The target is a DUF2732 family protein, or possibly one domain of it. Its binding site is an extended, almost entirely helical surface where nonpolar side chains lie among polar and charged ones.

Target sequence: MQEQNTAQQGMYSAHLAQAVSEAQRDTATRLSSQFDGLIAHISKSELNRTEIIELLGQESEKLHNSIFGRAG

The binder is an 81-residue minibinder, which at the start cannot be placed on the target with confidence.

Starting sequence: SEEERKEARALIELLSSKFKQLVEAVKEKLKGEEDTEGFRNKLMASAKNYAQLFGVVGAQSGEEEVAREEIKSMKDAVETV

The two are predicted to dock like this:
Amino acid sequence: MQEQNTAQQGMYSAHLAQAVSEAQRDTATRLSSQFDGLIAHISKSELNRTEIIELLGQESEKLHNSIFGRAG
Amino acid sequence: SEEERKEARALIELLSSKFKQLVEAVKEKLKGEEDTEGFRNKLMASAKNYAQLFGVVGAQSGEEEVAREEIKSMKDAVETV
């Protein structure tokens, strides 16, 4: 009875897949713009090492929230 | 369906390319630095989030090979930090 195991393995993937399907083009545009801004900021600004580390962590958190939502 | 596949590939390749550009920008700011582990860890965390995104997009659209290739490429780029 392989059908009984599909619901468990699909719960996380289904949430992510739905988010991707609903916002695929918006996600690509938004994330590309975020990258461009981040790259320009790092390249042109006189950020120190601590500021760059904090910036990278903030962008990773934003990406996670954008993809997976704030489920918690 | 073919349009979904092309859109998925374009998304994966675009975001992977932008991520690698980010890695290079960080590396340029870190030239001469001896302690880069913190930066590499943060970049790897971001790469893993993109890897999950690419895995779902690839599976949904039949572009699993592109997703796998670009995930590896991003992680390899982070390892150069």

Nothing here is measured in a lab: the structures are predictions, and each effect is judged from the computed interface. Mutations always refer to the binder, and target residues are identified as such.

What happens when the starting design receives E4L/F39A/N49L?

Result: The modelled interaction gets much stronger, and this mutant becomes the best design so far. The binder now has a defined placement, with L4 in its first helix against target V20 and S21, and L49 in its second helix against target L63 and H64. Binder A39 only grazes target I53 and L56. The leucines plausibly suit these partly nonpolar patches better than glutamate and asparagine, although no one mutation can be given the credit.

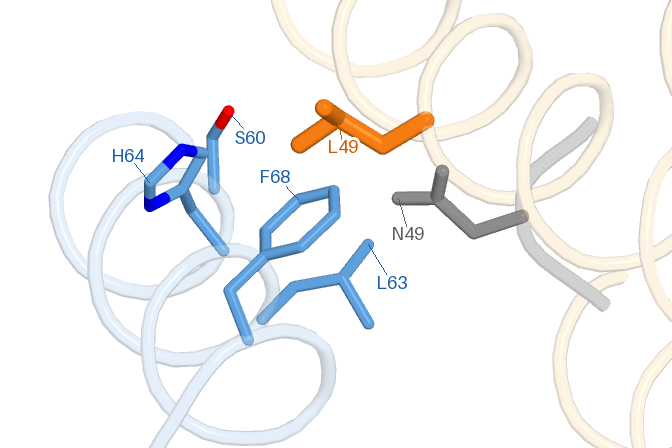
N49L beside target S60, L63, H64 and F68, with the old side chain gray, the new one orange and target residues blue. The close-ups each come from a single predicted structure, whose polar contacts are dashed; the discussion ignores those that don't recur across predictions.

How does E7H/F19L/E33R fare on top of those mutations?

Result: The predicted interaction weakens, so the mutations are dropped. In the first helix, binder H7 rests against target Q24 and R25 but lacks the salt bridge that glutamate makes with R25, and binder L19 hardly reaches target F35, which phenylalanine meets well. In the loop, binder R33 brings a positive charge close to target R49. Lost attraction, looser packing and repulsion could all contribute.

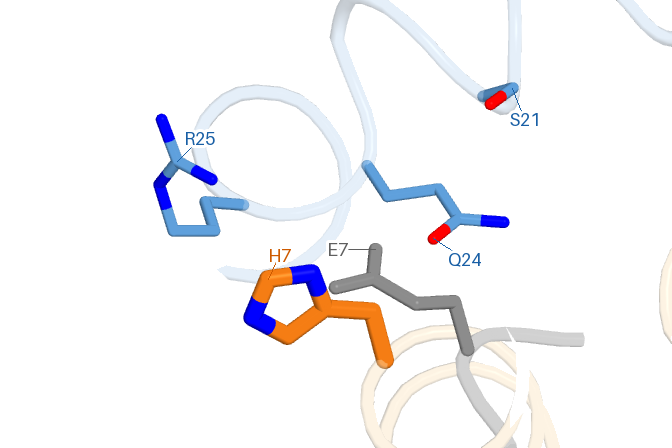
E7H with target S21, Q24 and R25.

What does K18V do by itself in the first helix?

Result: Modelled binding is far weaker, and the lysine stays. Binder K18 lies against target F35 and forms a salt bridge with target D36, whereas the valine mutant has no reliable placement at all. Lysine probably suits this spot because it offers both a long hydrocarbon stem for the ring and a positive tip for the acid.

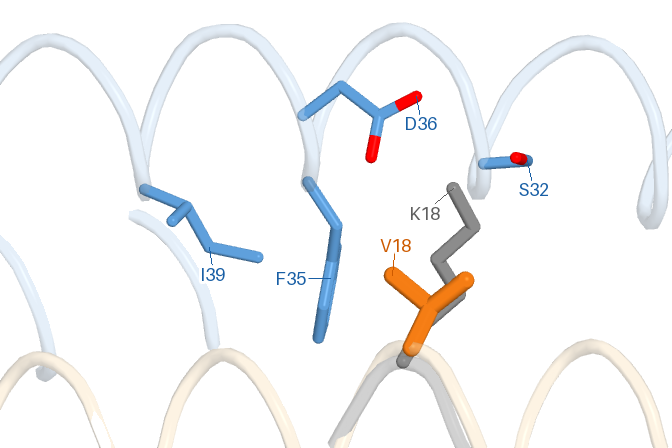
K18V with target S32, F35, D36 and I39.

What is the effect of S46P in the second helix?

Result: This mutant has a weaker computed interaction and is set aside. Serine's hydrogen bond to target E59 disappears, and proline only brushes target S60 and L63. Binder K42 also loses target G57, despite gains elsewhere, at target A17 and Q24. Proline cannot donate a backbone hydrogen bond, so it may disturb the helix as well.

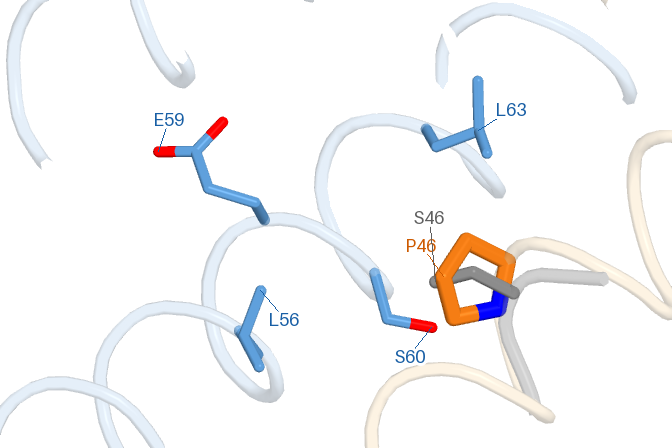
S46P with target L56, E59, S60 and L63.

How does the binder respond to D35T in its loop?

Result: Predicted binding is about the same, and the best design so far keeps D35. Threonine sits against target R49, which aspartate only skims in this design, but the closer contact brings no evident benefit.

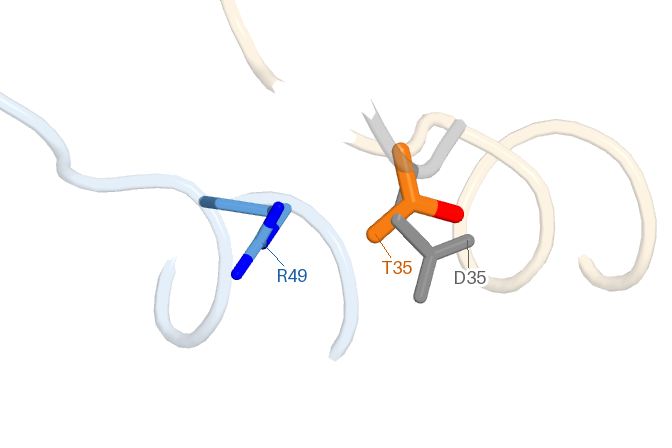
D35T with target R49.

What follows from V57M in the second helix?

Result: The modelled interaction becomes much stronger, and M57 is carried forward. Valine scarcely reaches target Q24, while the longer, flexible methionine lies against it. Other contacts form too: binder L11 with target R25, binder L15 with target A28, and binder Q60 with target V20. Methionine seems to fill a gap and help this whole end of the interface settle.

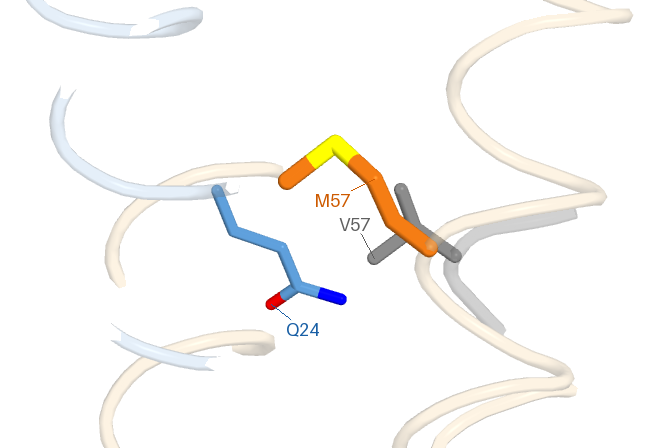
V57M with target Q24.

What about G38W/L49S, both in the second helix?

Result: Computed binding weakens sharply, and neither mutation is kept. Tryptophan meets target R49, I52 and I53, where glycine only grazes I53, but binder L30 loses target I52 and binder K42 loses target I53. Binder S49 retains target L63 while giving up H64 and F68. Crowding by the large ring, loss of leucine's coverage, or both may be responsible.

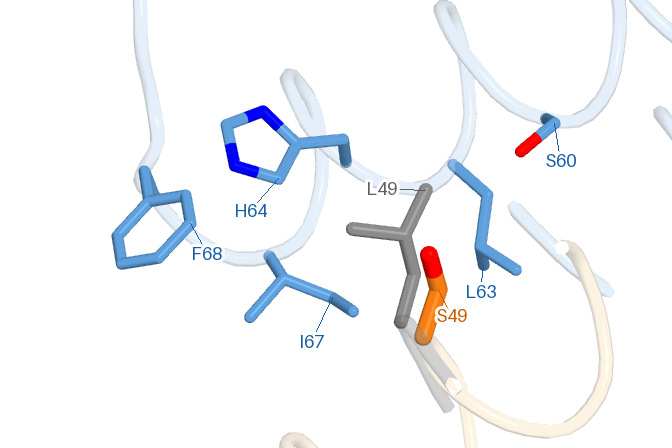
L49S with target S60, L63, H64, I67 and F68.

How does A8Y/A45Y, with a new tyrosine in each helix, compare?

Result: The predicted interaction hardly changes, so both alanines remain. Binder Y8 is as marginal to target Q24 as alanine is. Binder Y45 and L49 gain packing against target S60, while binder Q60 loses its hydrogen bond to target Q24. The gains and the loss may offset each other.

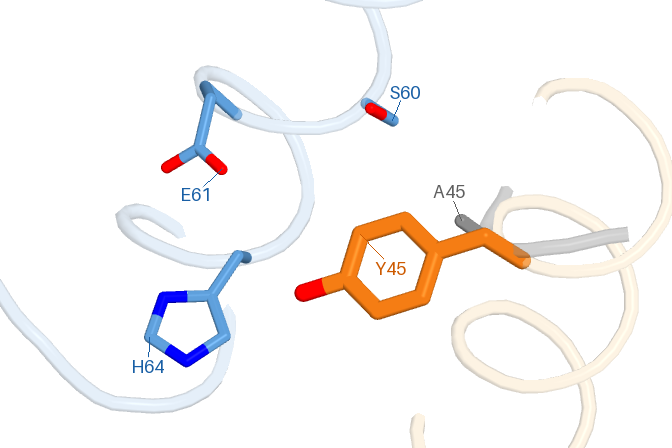
A45Y with target S60, E61 and H64.

What comes of Q21E/S46I/Q52E?

Result: Modelled strength holds roughly steady, and the mutant is not adopted. Binder position 21, in the first helix, stays on the fringe of target I39, and position 52, in the second, keeps its contact with target F68. Neither new acid forms a salt bridge. Binder I46 fits more closely against target S60 than serine does, without a net gain for the set.

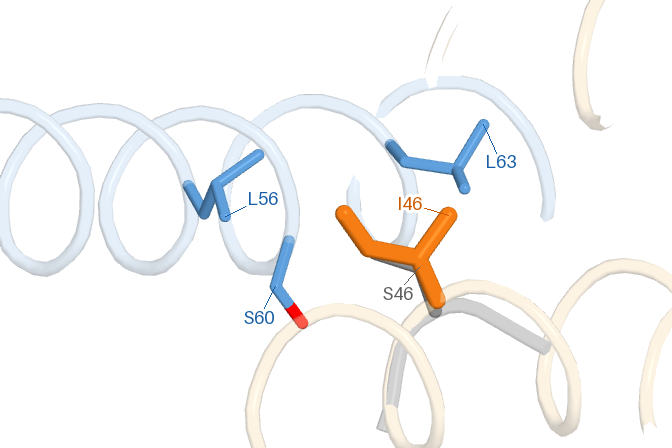
S46I with target L56, S60 and L63.

Where does A8L/L11Y/M57V stand against the best design so far?

Result: Its predicted interaction is much weaker, and it is discarded. In the first helix, binder L8 gains contact with target Q24, and binder Y11 keeps leucine's partners, target Q24, R25 and A28. However, binder V57 falls short of target Q24, and binder L4 loses target V20. Given the effect of V57M alone, its reversal is a likely cause, though the bulkier neighbors may add to it.

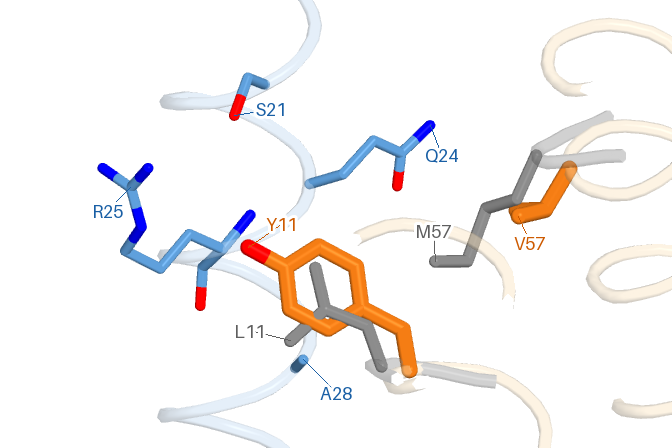
L11Y and M57V with target S21, Q24, R25 and A28.

What does L11D/D35E/M57T do?

Result: The computed interaction gets weaker, leaving the best design so far unchanged. Binder D11 gains a salt bridge with target R25 but loses target Q24. In the loop, the salt bridge that binder D35 now makes with target R49 gives way to a backbone hydrogen bond. Binder T57 hardly reaches target Q24, and binder L4 and Q60 both leave target V20. The new charge pair apparently cannot make up for these losses.

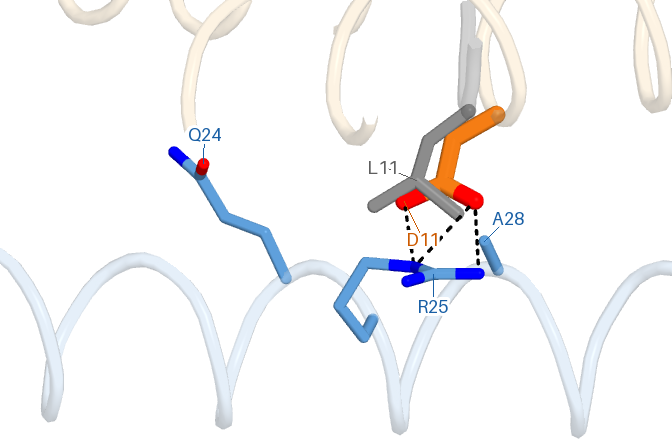
L11D with target Q24, R25 and A28.

How does L15Q/F19V/S46L affect the middle of the interface?

Result: A large drop in predicted binding rules this mutant out. In the first helix, binder Q15 hydrogen-bonds to the backbone of target A28 and meets target S32, but loses leucine's contact with target L31. Binder V19 still touches target F35, and binder L46 reaches target F35 and S60, while binder L53 loses target I67. A polar amide and a smaller side chain may fit this nonpolar stretch poorly, but their effects are not separated.

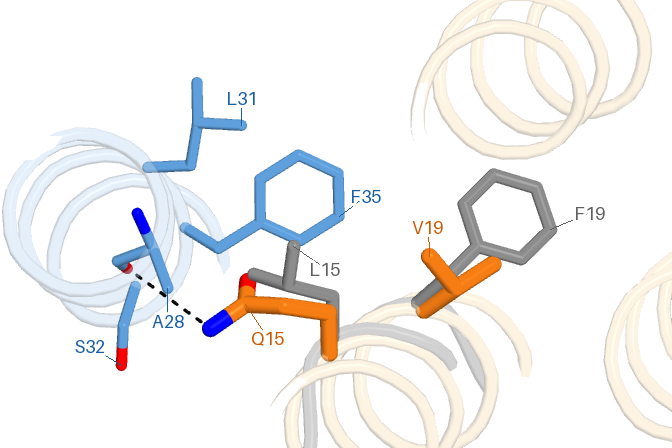
L15Q and F19V with target A28, L31, S32 and F35.

What happens with K18H/Q60N?

Result: The modelled interaction is far weaker, so K18 and Q60 stay. Histidine keeps contact with target F35 and hydrogen-bonds to target S32, but the salt bridge with target D36 is gone. In the second helix, the shorter binder N60 retains target V20 without the hydrogen bond to target Q24. A new salt bridge from binder E33 to target R49 does not compensate. As with K18V, lysine's charge and reach appear important, though Q60N may share the blame.

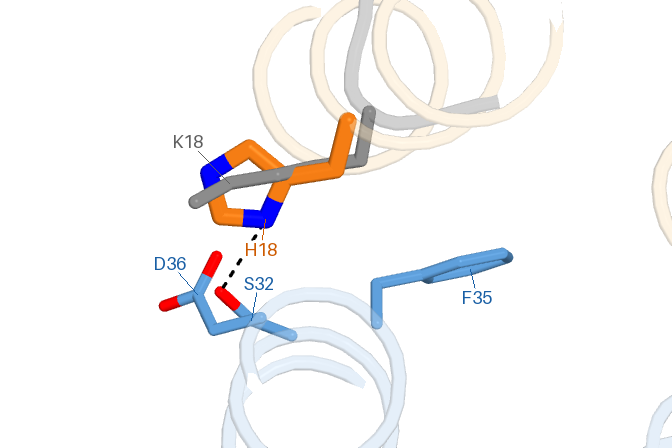
K18H with target S32, F35 and D36.

What is the effect of K42R/Y50M in the second helix?

Result: Predicted binding gets stronger, making this the best design so far. Binder R42 keeps lysine's contacts with target I53 and L56, though not G57. Binder M50 retains tyrosine's partners, target F35 and L63, and adds target L31. A flexible nonpolar chain may fit this hydrophobic cluster better than a rigid ring, but the gain belongs to the pair.

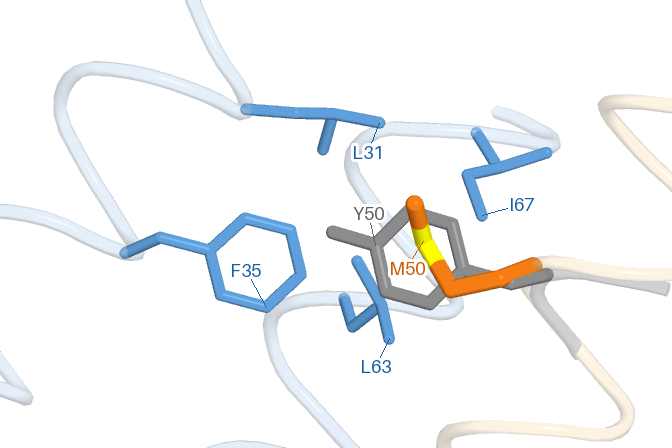
Y50M with target L31, F35, L63 and I67.

How does L4E/K29N/L49N fare?

Result: The computed interaction weakens greatly, and the mutations are left behind. Binder E4 has no stable partner, whereas leucine covers target A17, V20 and S21. Binder N29, late in the first helix, loses target S43, and its hydrogen bond moves from the backbone of target S45 to that of L47. Binder N49 still touches target L63, H64 and F68, but a polar amide probably suits them less well than leucine. Any of these changes could contribute.

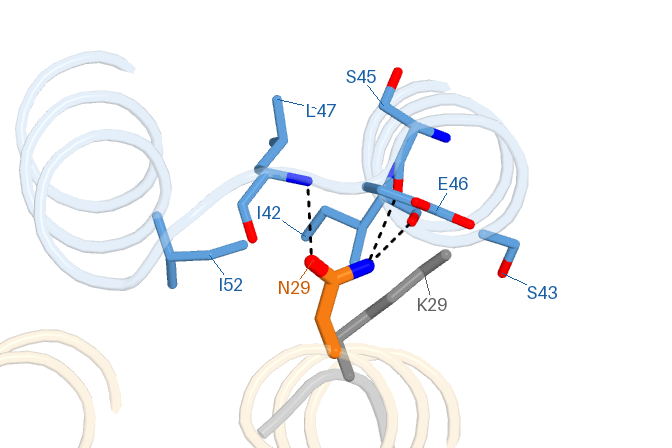
K29N with target I42, S43, S45, L47 and I52.

What follows from E7L/L30I/M57R?

Result: Modelled binding is weaker, and the mutant is not kept. Binder L7 stays against target S21 and R25 but cannot make glutamate's hydrogen bond or salt bridge. Binder I30 loses target R49 and only brushes I52. Binder R57 still meets target Q24, yet nearby binder Q60 loses target V20 and Q24. The missing polar contacts and looser packing are both plausible causes.

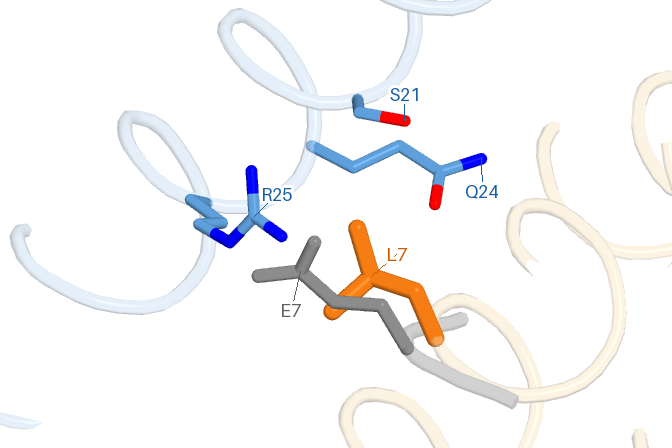
E7L with target S21, Q24 and R25.

What does A45T/M50I change in the second helix?

Result: There is little difference in predicted strength, so A45 and M50 remain. Binder T45, like alanine, only skims target S60. Binder I50 keeps target F35 and L63 but loses L31, while target F35 gains binder L15 and loses binder L22. This suggests that position 50 need not reach target L31.

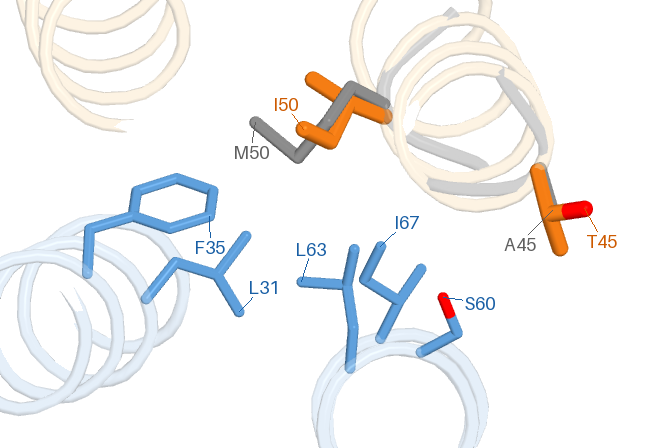
M50I and A45T with target L31, F35, S60, L63 and I67.

How does R42A/A47Y/M57F compare?

Result: The modelled interaction stays about level, and these mutations are not carried forward. Binder A42 keeps target L56 but loses I53, and binder position 47 has no lasting target contact with either side chain. Binder F57 lies against target Q24 and also reaches T27. Another large nonpolar residue seems acceptable there, although a gain could be masking a loss at position 42.

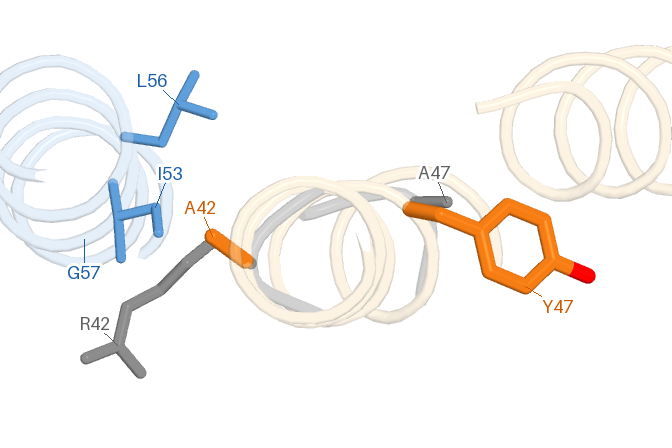
R42A and A47Y with target I53, L56 and G57.

The best design overall carries E4L/F39A/K42R/N49L/Y50M/V57M. It has a confidently predicted interface and a much stronger modelled interaction than the starting design.

Final sequence: SEELRKEARALIELLSSKFKQLVEAVKEKLKGEEDTEGARNRLMASAKLMAQLFGVMGAQSGEEEVAREEIKSMKDAVETV

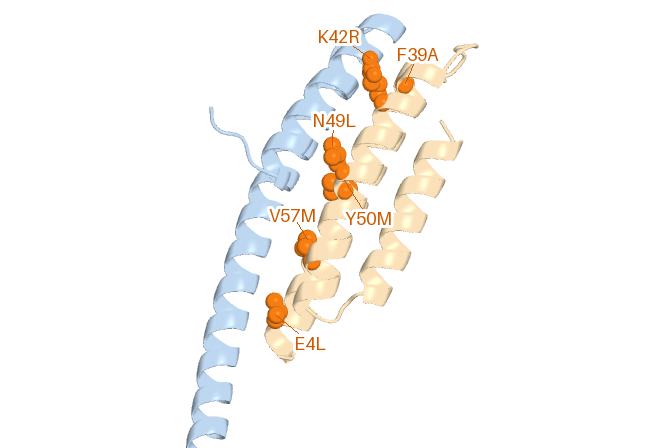
The whole final complex, with the target pale blue, the binder pale orange and side chains that differ from the start as orange spheres.

Against this target, the predictions favor two helices presenting a long nonpolar face. At its center, binder L15, F19, L22 and M50 cover the patch around target L31 and F35. Binder L49 and L53 extend the packing toward target L63, I67 and F68, binder L4 covers target A17 and V20, and binder V26, L30, R42 and L43 meet the region of target I52, I53 and L56. Binder position 57 does best with a large nonpolar side chain that reaches target Q24, with methionine the best supported.

The predictions also favor matched polar partners around that face, most clearly binder K18 opposite target D36. Binder E7 pairs with target R25, binder Q60 with target Q24, and binder K29 with the backbone of target S45, though the evidence for these comes from combined mutations. Binder positions 21, 35, 45, 47 and 52 appear tolerant.

The changes to avoid are replacing K18 with a shorter, uncharged residue, putting proline at binder position 46 and shortening position 57. Less certainly, the predictions disfavor polar replacements for binder L4, L15 and L49, and added positive charge or great bulk near target R49. Extra contacts do not reliably strengthen predicted binding, especially when existing packing or charge pairs are lost along the way.